# Tuning a nanobody interface against ParB

The target is ParB, a chromosome partitioning protein from Alphaproteobacteria, and the sequence used here may represent a single domain. The nanobody's site lies mainly on two helical stretches and an adjoining loop, where leucine and methionine side chains sit among acidic residues.

Target sequence: MRIIDVPLNKIYVPTGKRKTLEPDKVETLAEDILENGLQVPIYVRLGKDRYVLVDGLHRVEAMKMLGEDMIEAKVVQAQKH

Starting nanobody sequence: EVQLVESGGGLVQPGGSLTLSCAASGSLSDFDKGAWYRQAPGKKRELVAGILPLDRTIYADSVKGRFTISRDNAKNSVYLQMNSLRAEDTAVYYCAVFPRGRLSDPHWGQGTLVTVSS

This is the structural model for those sequences.
Amino acid sequence: MRIIDVPLNKIYVPTGKRKTLEPDKVETLAEDILENGLQVPIYVRLGKDRYVLVDGLHRVEAMKMLGEDMIEAKVVQAQKH
Amino acid sequence: EVQLVESGGGLVQPGGSLTLSCAASGSLSDFDKGAWYRQAPGKKRELVAGILPLDRTIYADSVKGRFTISRDNAKNSVYLQMNSLRAEDTAVYYCAVFPRGRLSDPHWGQGTLVTVSS
């Protein structure tokens, strides 16, 4: 399974997944990333001219809060929920 | 070619205040994030506060309500206002700045000692 750098502005977050967002977790994760770096890549699948988020919503939002342009991701097959 | 100059550390009584300053020069004048870290003897370095794009701030739980991070882009400086200081705040404080889009490659200051003791 390959790891790539993906532009954050190319990641589509399905509406249902956004409902799982916990703002306090985003802030805590941003602190950890600023201290230790991003240790676990997110999971995405390929879509038309973009990536679709499979897992890692809080990591995506934490990297956005940190003002980053890119995030490490693993590309997976579309069968995951 | 790249310099960070930290200042403002010293000895202070519990309950006192200090302002730490970190001035960036040269190619670091275009940083997008700044942070303060601290390291007490025998402990690992920990994040104290960060100032992020659009002046968003984050703080460690241990300093929320007591410390305020800020920046002055005209002076290419990052500040840490420390109020209500406690003995457990004693540490060497390090400034770090991050070039635009480079979270993993910060530039570090030399450290400034803060001692909180009566």

All structures and binding effects here are computed predictions, so experiments might show something different. Residues are numbered sequentially along each chain, without an antibody numbering scheme.

In the starting complex, the binder's framework residues Tyr37 and Leu47, with Ile58 of CDR2 and Phe98 of CDR3, meet the target helix carrying Glu31, Leu34 and Glu35. Leu52, Pro53 and Arg56 of CDR2 cover the target from Met65 to Gly67. Lys33 of CDR1 and Leu103 of CDR3 both reach target Glu68.

Each step mutates the current lead, meaning the best design so far, and is judged against it. Mutations are carried forward only when predicted binding improves.

## CDR2 and CDR3 along the target's helices

Step 1 makes Phe98Tyr, and predicted target engagement is comparable to that of the current lead. Both rings rest against target Leu34, and tyrosine adds a hydrogen bond to its backbone. However, binder Leu47 loses its packing and backbone hydrogen bond with target Glu35, which may cancel the gain. Phe98 stays.

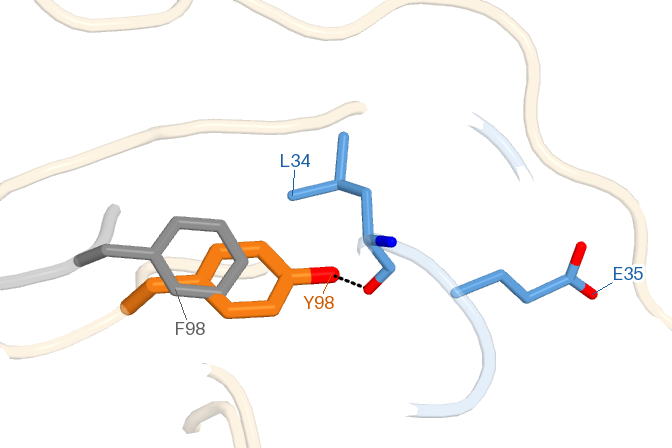
Phe98Tyr near target Leu34 and Glu35, with the old side chain in gray, the new one in orange and target residues in blue. In every panel, a dashed line is a polar contact in that particular model; a bond that most other predictions lack is treated as absent in the text.

Next to the current lead, the Ile58Glu variant of step 2 is predicted to bind worse. Isoleucine lies against target Glu31, whereas the variant cannot be placed reliably on the target. A plausible cause is repulsion from bringing one carboxylate up to another. Ile58 is kept.

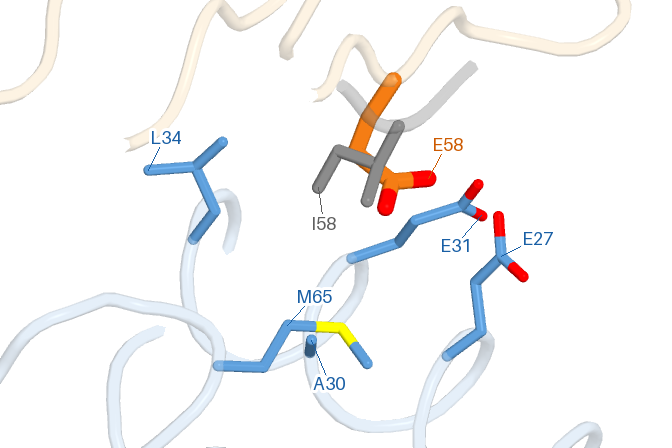
Ile58Glu with target Glu27, Ala30, Glu31, Leu34 and Met65.

As for Pro53Leu in step 3, the binder ends up with weaker predicted binding. Proline sits against target Gly67, but the leucine variant's position is too uncertain to assign contacts. Proline's ring restricts the backbone, so replacing it may change how CDR2 presents itself. The mutation is dropped.

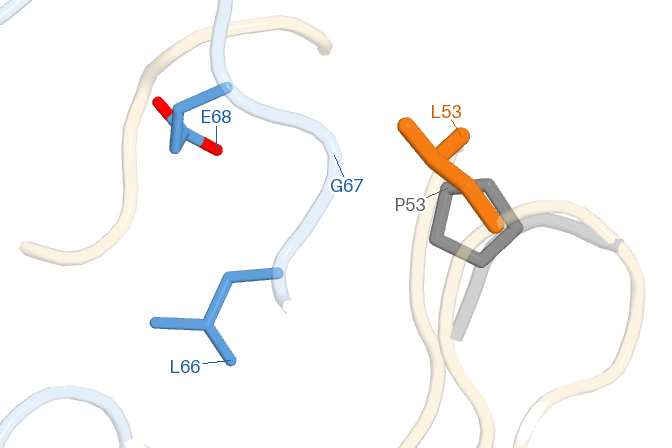
Pro53Leu laid onto the earlier design's pose, beside target Leu66, Gly67 and Glu68.

Relative to the current lead, Leu52Ile in step 4 makes the modelled interaction stronger. Both isomers contact target Met65 and Leu66, a good match for a nonpolar side chain. Elsewhere, binder Leu103 gains a backbone hydrogen bond to target Glu68, while binder Leu47 loses contact with target Glu31. Isoleucine branches closer to the backbone and may seat the binder a little differently. This variant becomes the current lead.

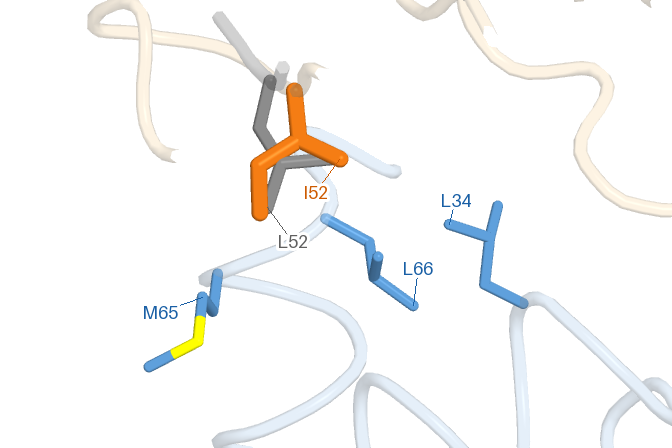
Leu52Ile with target Leu34, Met65 and Leu66.

Step 5, Phe98Leu, leaves computed engagement about level with the current lead. Leucine takes over the ring's contact with target Leu34. Together with the tyrosine result, this suggests that several sizeable hydrophobic side chains can serve here, aromatic or not. The lead retains Phe98.

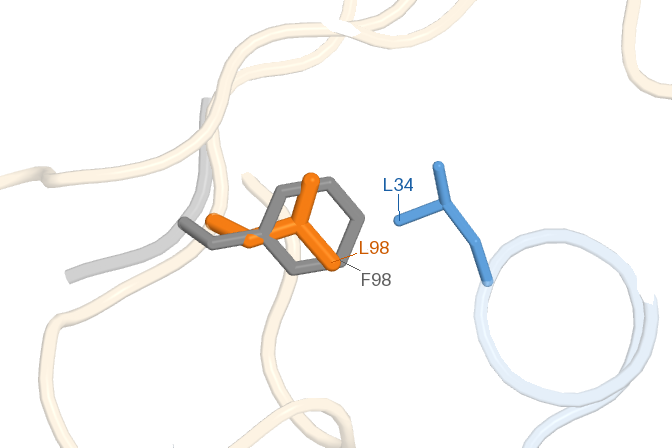
Phe98Leu beside target Leu34.

## Around the target's Gly67 and Glu68 loop

Step 6 combines Lys33Asn, Pro53Val and Arg102Leu, and the variant is predicted to bind far worse than the current lead. In the lead, Lys33 forms a salt bridge with target Glu68, lies against target Leu66 and hydrogen bonds to that leucine's backbone. Binder Pro53 now contacts target Leu66 and Gly67, while Arg102 only grazes target Glu68. No dependable arrangement emerges for the variant. Asparagine lacks lysine's reach and charge, but this step cannot apportion the loss among the mutations. None is kept.

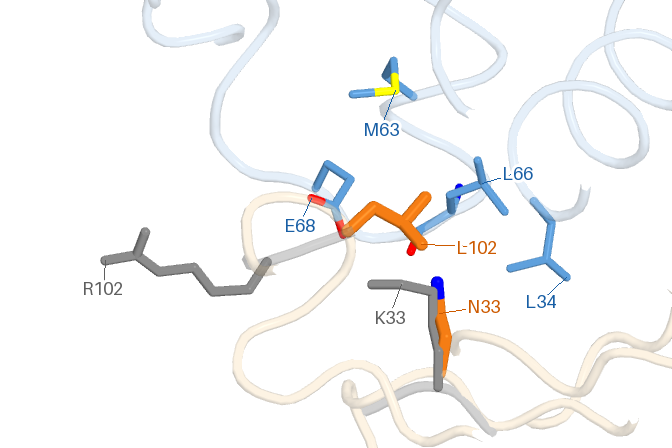
Arg102Leu and Lys33Asn laid onto the earlier design's pose, with target Leu34, Met63, Leu66 and Glu68.

With Pro53Ser in step 7, the binder is expected to end up binding worse. Proline's fit against target Leu66 and Gly67 gives way to an uncertain placement. Since small, polar serine and larger, nonpolar leucine both fall short, excess bulk alone is an unlikely explanation. Pro53 remains.

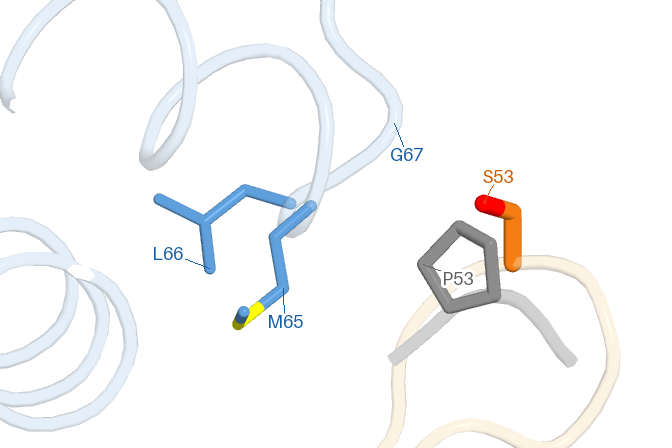
Pro53Ser with target Met65, Leu66 and Gly67.

Arg102Tyr, in step 8, makes the predicted interaction neither stronger nor weaker than the current lead's. Either side chain merely brushes target Glu68. Arginine has no salt bridge to lose here, which may be why its charge is dispensable. The lead is unchanged.

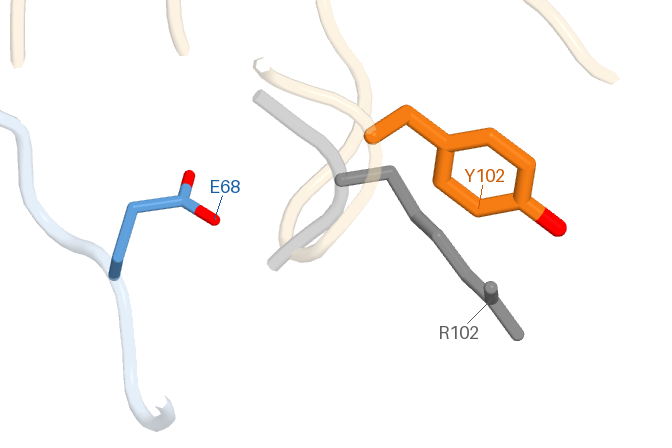
Arg102Tyr near target Glu68.

Step 9 introduces Asp32His, and modelled engagement stays comparable to the current lead's. Aspartate holds a negative charge near target Glu68. Histidine removes that charge, settles against target Gly67 and hydrogen bonds to its backbone. These apparent gains may be offset by binder Leu103 losing a contact with target Ile33. Asp32 stays.

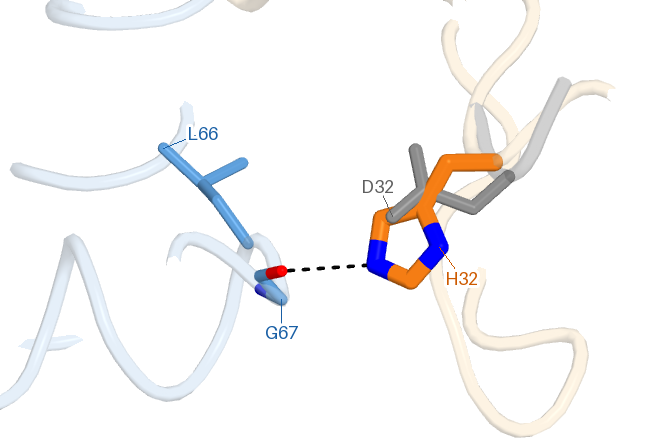
Asp32His with target Leu66 and Gly67.

Next to the current lead, the Gly101Arg variant of step 10 is predicted to bind about equally well. Glycine hardly reaches target Glu68, while arginine extends to target Asp69 for packing and a salt bridge. The new contacts bring no clear benefit, perhaps because ordering a flexible side chain and stripping water from the charges cost as much as the pairing returns. Gly101 is retained.

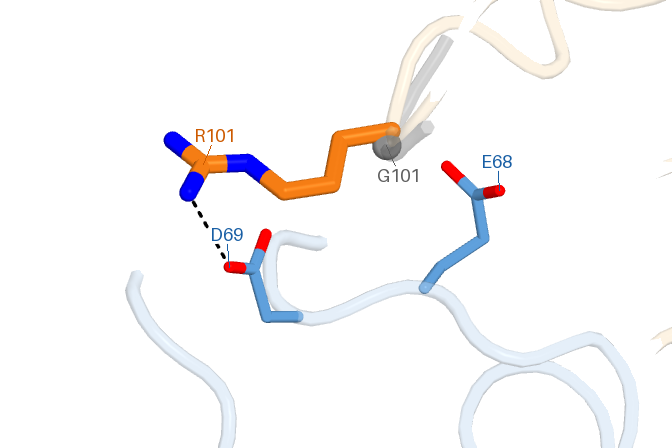
Gly101Arg with target Glu68 and Asp69.

## CDR1 and CDR2 near target Leu66

As for the binder mutation Gly34Val in step 11, predicted binding ends up better. Neither residue makes a lasting contact with the target. Elsewhere, binder Pro53 loses its contact with target Gly67 and binder Leu103 its contact with target Ile33, so the contacts do not explain the improvement. Valine might fill space within the nanobody or steady the backbone beside Lys33. Val34 joins Ile52 in the current lead.

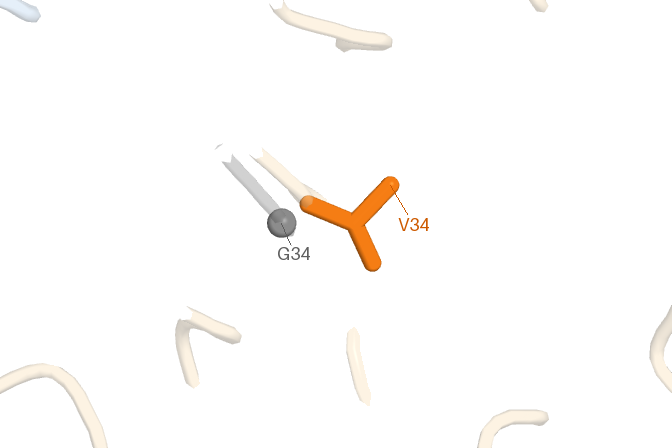
Gly34Val in the binder, with no target residue close enough to be drawn.

Relative to this lead, Pro53Val in step 12 makes the computed interaction far weaker. Proline contacts target Leu66, and valine contacts both Leu66 and Gly67, so lost packing does not account for the drop. The result fits the idea that proline matters through the shape it gives CDR2. Valine is set aside.

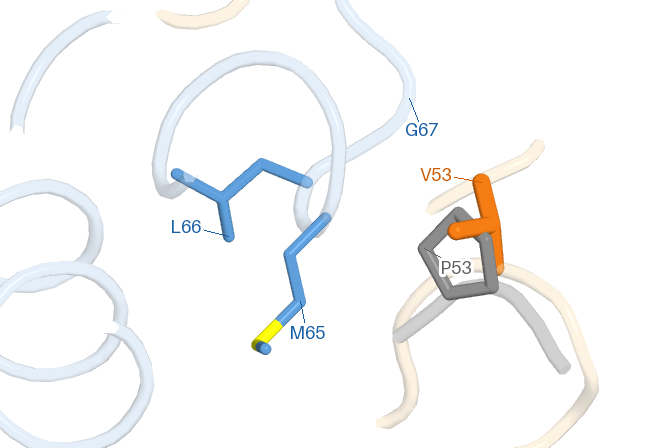
Pro53Val with target Met65, Leu66 and Gly67.

Step 13 brings together Val34Ala, Pro53Ser and Gly101Ser, and predicted engagement falls far below the current lead's. In the lead, Val34 has no persistent target contact, Pro53 rests on target Leu66, and Gly101 skims target Gly67 and Glu68. The variant yields no trustworthy binding geometry. Pro53Ser was unfavorable alone and probably contributes, but each mutation's share is unknown. All are discarded.

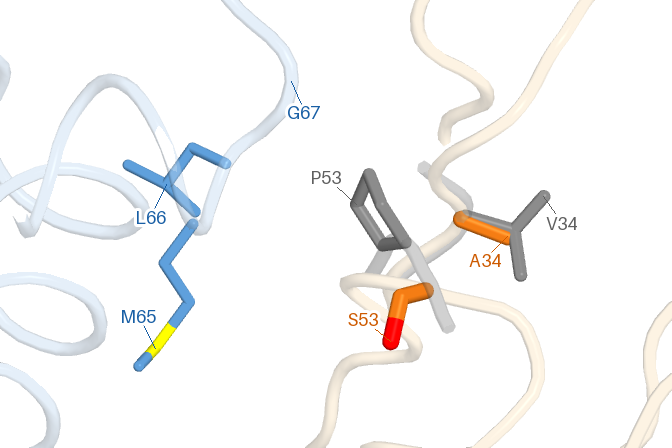
Pro53Ser and Val34Ala laid onto the earlier design's pose, with target Met65, Leu66 and Gly67.

The Lys33Tyr variant of step 14 is predicted to bind far worse than the current lead. Lysine suits this spot because its carbon chain can lie along target Leu66 while its amino group reaches both that residue's backbone and target Glu68. The variant's placement is unresolved, but a bulky, neutral ring cannot supply the salt bridge. This single mutation suggests that Lys33 is an anchor, and the lead keeps it.

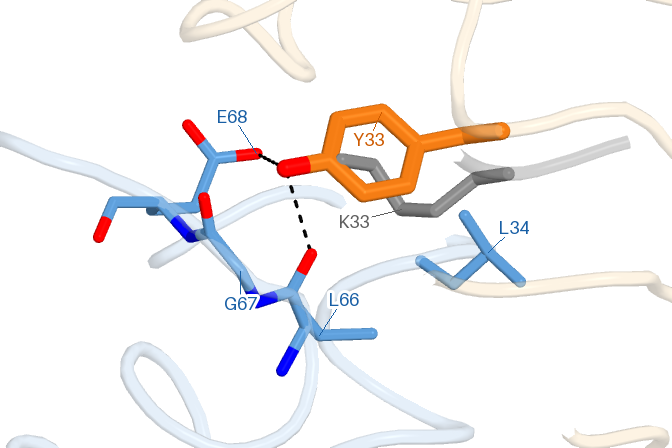
Lys33Tyr with target Leu34, Leu66, Gly67 and Glu68.

## The CDR loops across the wider site

With Leu103Tyr in step 15, the binder ends up with worse modelled binding. Leucine nestles against target Leu34, Met63 and Glu68, and its backbone hydrogen bonds to Glu68. Tyrosine makes only glancing contact with target Asp5, Glu68 and Met70. The larger ring probably does not fit the space that leucine occupies. Leu103 stays.

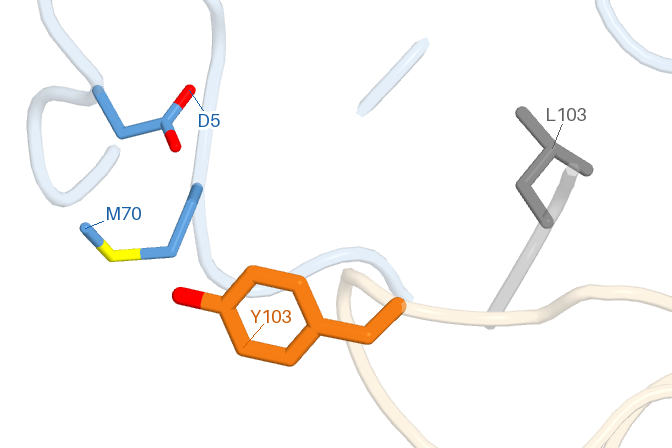
Leu103Tyr near target Asp5 and Met70, with the old binder laid onto the new pose.

In step 16, Lys33Arg, Arg56Asn and Arg102Ser together make the predicted interaction far weaker than the current lead's. They alter the lysine that holds target Leu66 and Glu68, the arginine lying on target Met65, and the arginine at the fringe of target Glu68. The variant cannot be positioned with confidence. Keeping a positive charge at binder position 33 is not enough in this combination, and the reduced positive charge overall may suit the acidic site poorly. No single cause is isolated, and the lead stands.

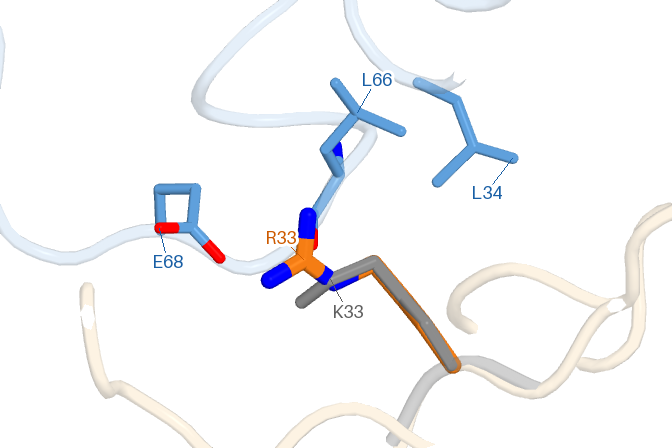
Lys33Arg laid onto the earlier design's pose, with target Leu34, Leu66 and Glu68.

Step 17 combines Ile58Leu, Arg100Ser and Ser104Arg, and predicted engagement improves on the current lead. Binder Leu58 keeps isoleucine's contact with target Glu31 and also reaches Glu27. Ser100 gives up arginine's faint contact with target Gly67. Arg104 forms salt bridges with target Asp5 and Glu72, both in strands, where serine had no stable partner. The charge pairing and broader packing are both plausible contributors, though neither is tested alone. All three mutations are carried forward.

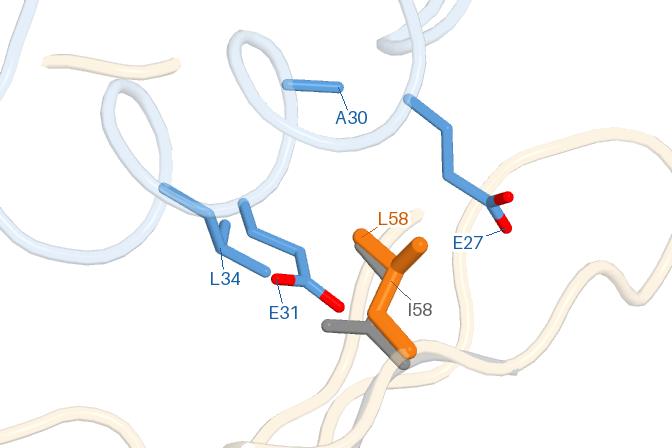
Ile58Leu with target Glu27, Ala30, Glu31 and Leu34.

Next to the current lead, the Pro53Asn variant of step 18 is expected to bind far worse. Asparagine trades proline's packing against target Leu66 for hydrogen bonds to the backbone of target Met65 and Gly67. Those bonds apparently cannot make up for the compact, rigid ring, so Pro53 is kept.

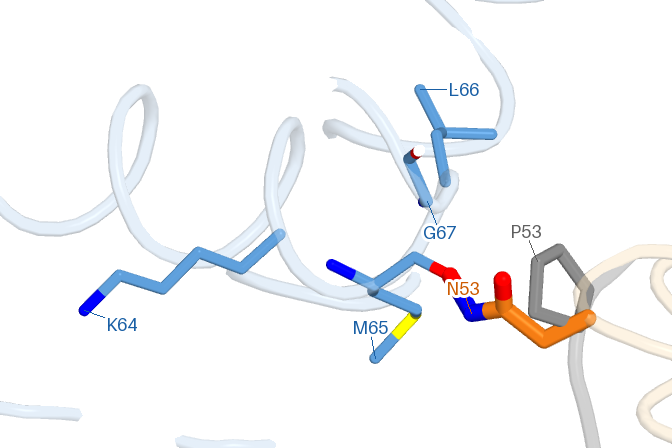
Pro53Asn with target Lys64, Met65, Leu66 and Gly67.

## The interface as a whole

The best design is the lead from step 17, carrying Gly34Val, Leu52Ile, Ile58Leu, Arg100Ser and Ser104Arg. It is predicted to bind far better than the starting nanobody, and its interface is modelled with confidence.

Final sequence: EVQLVESGGGLVQPGGSLTLSCAASGSLSDFDKVAWYRQAPGKKRELVAGIIPLDRTLYADSVKGRFTISRDNAKNSVYLQMNSLRAEDTAVYYCAVFPSGRLRDPHWGQGTLVTVSS

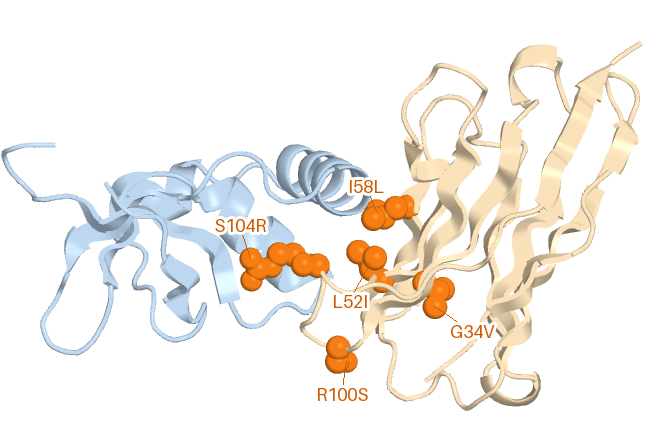
The whole final complex, with the target in pale blue, the binder in pale orange and side chains that differ from the start as orange spheres.

The predictions favor a binder that covers the target's nonpolar helical surface and meets nearby acids with well-placed positive charges. On the binder, that means lysine at 33 for target Leu66 and Glu68, isoleucine at 52 for target Met65 and Leu66, proline at 53 beside Leu66, and leucine at 103 for target Met63 and Glu68. Binder Tyr37 and Leu47 hold the helix around target Leu34, and binder Arg56 covers target Met65, though none of these is varied alone.

The predictions also favor valine at binder position 34, possibly as internal support. Leu58, Ser100 and Arg104 are favored as a set, with the arginine reaching target Asp5 and Glu72. Binder position 98 accepts phenylalanine, tyrosine or leucine, and positions 32, 101 and 102 tolerate the single mutations tried without clear gain.

The changes to avoid in the binder, according to these predictions, are replacing Pro53 or Lys33, putting an acid at 58 opposite target Glu31, and enlarging Leu103 to tyrosine. An extra hydrogen bond or salt bridge does not by itself ensure better predicted binding, so preserving the fit of these central residues comes first.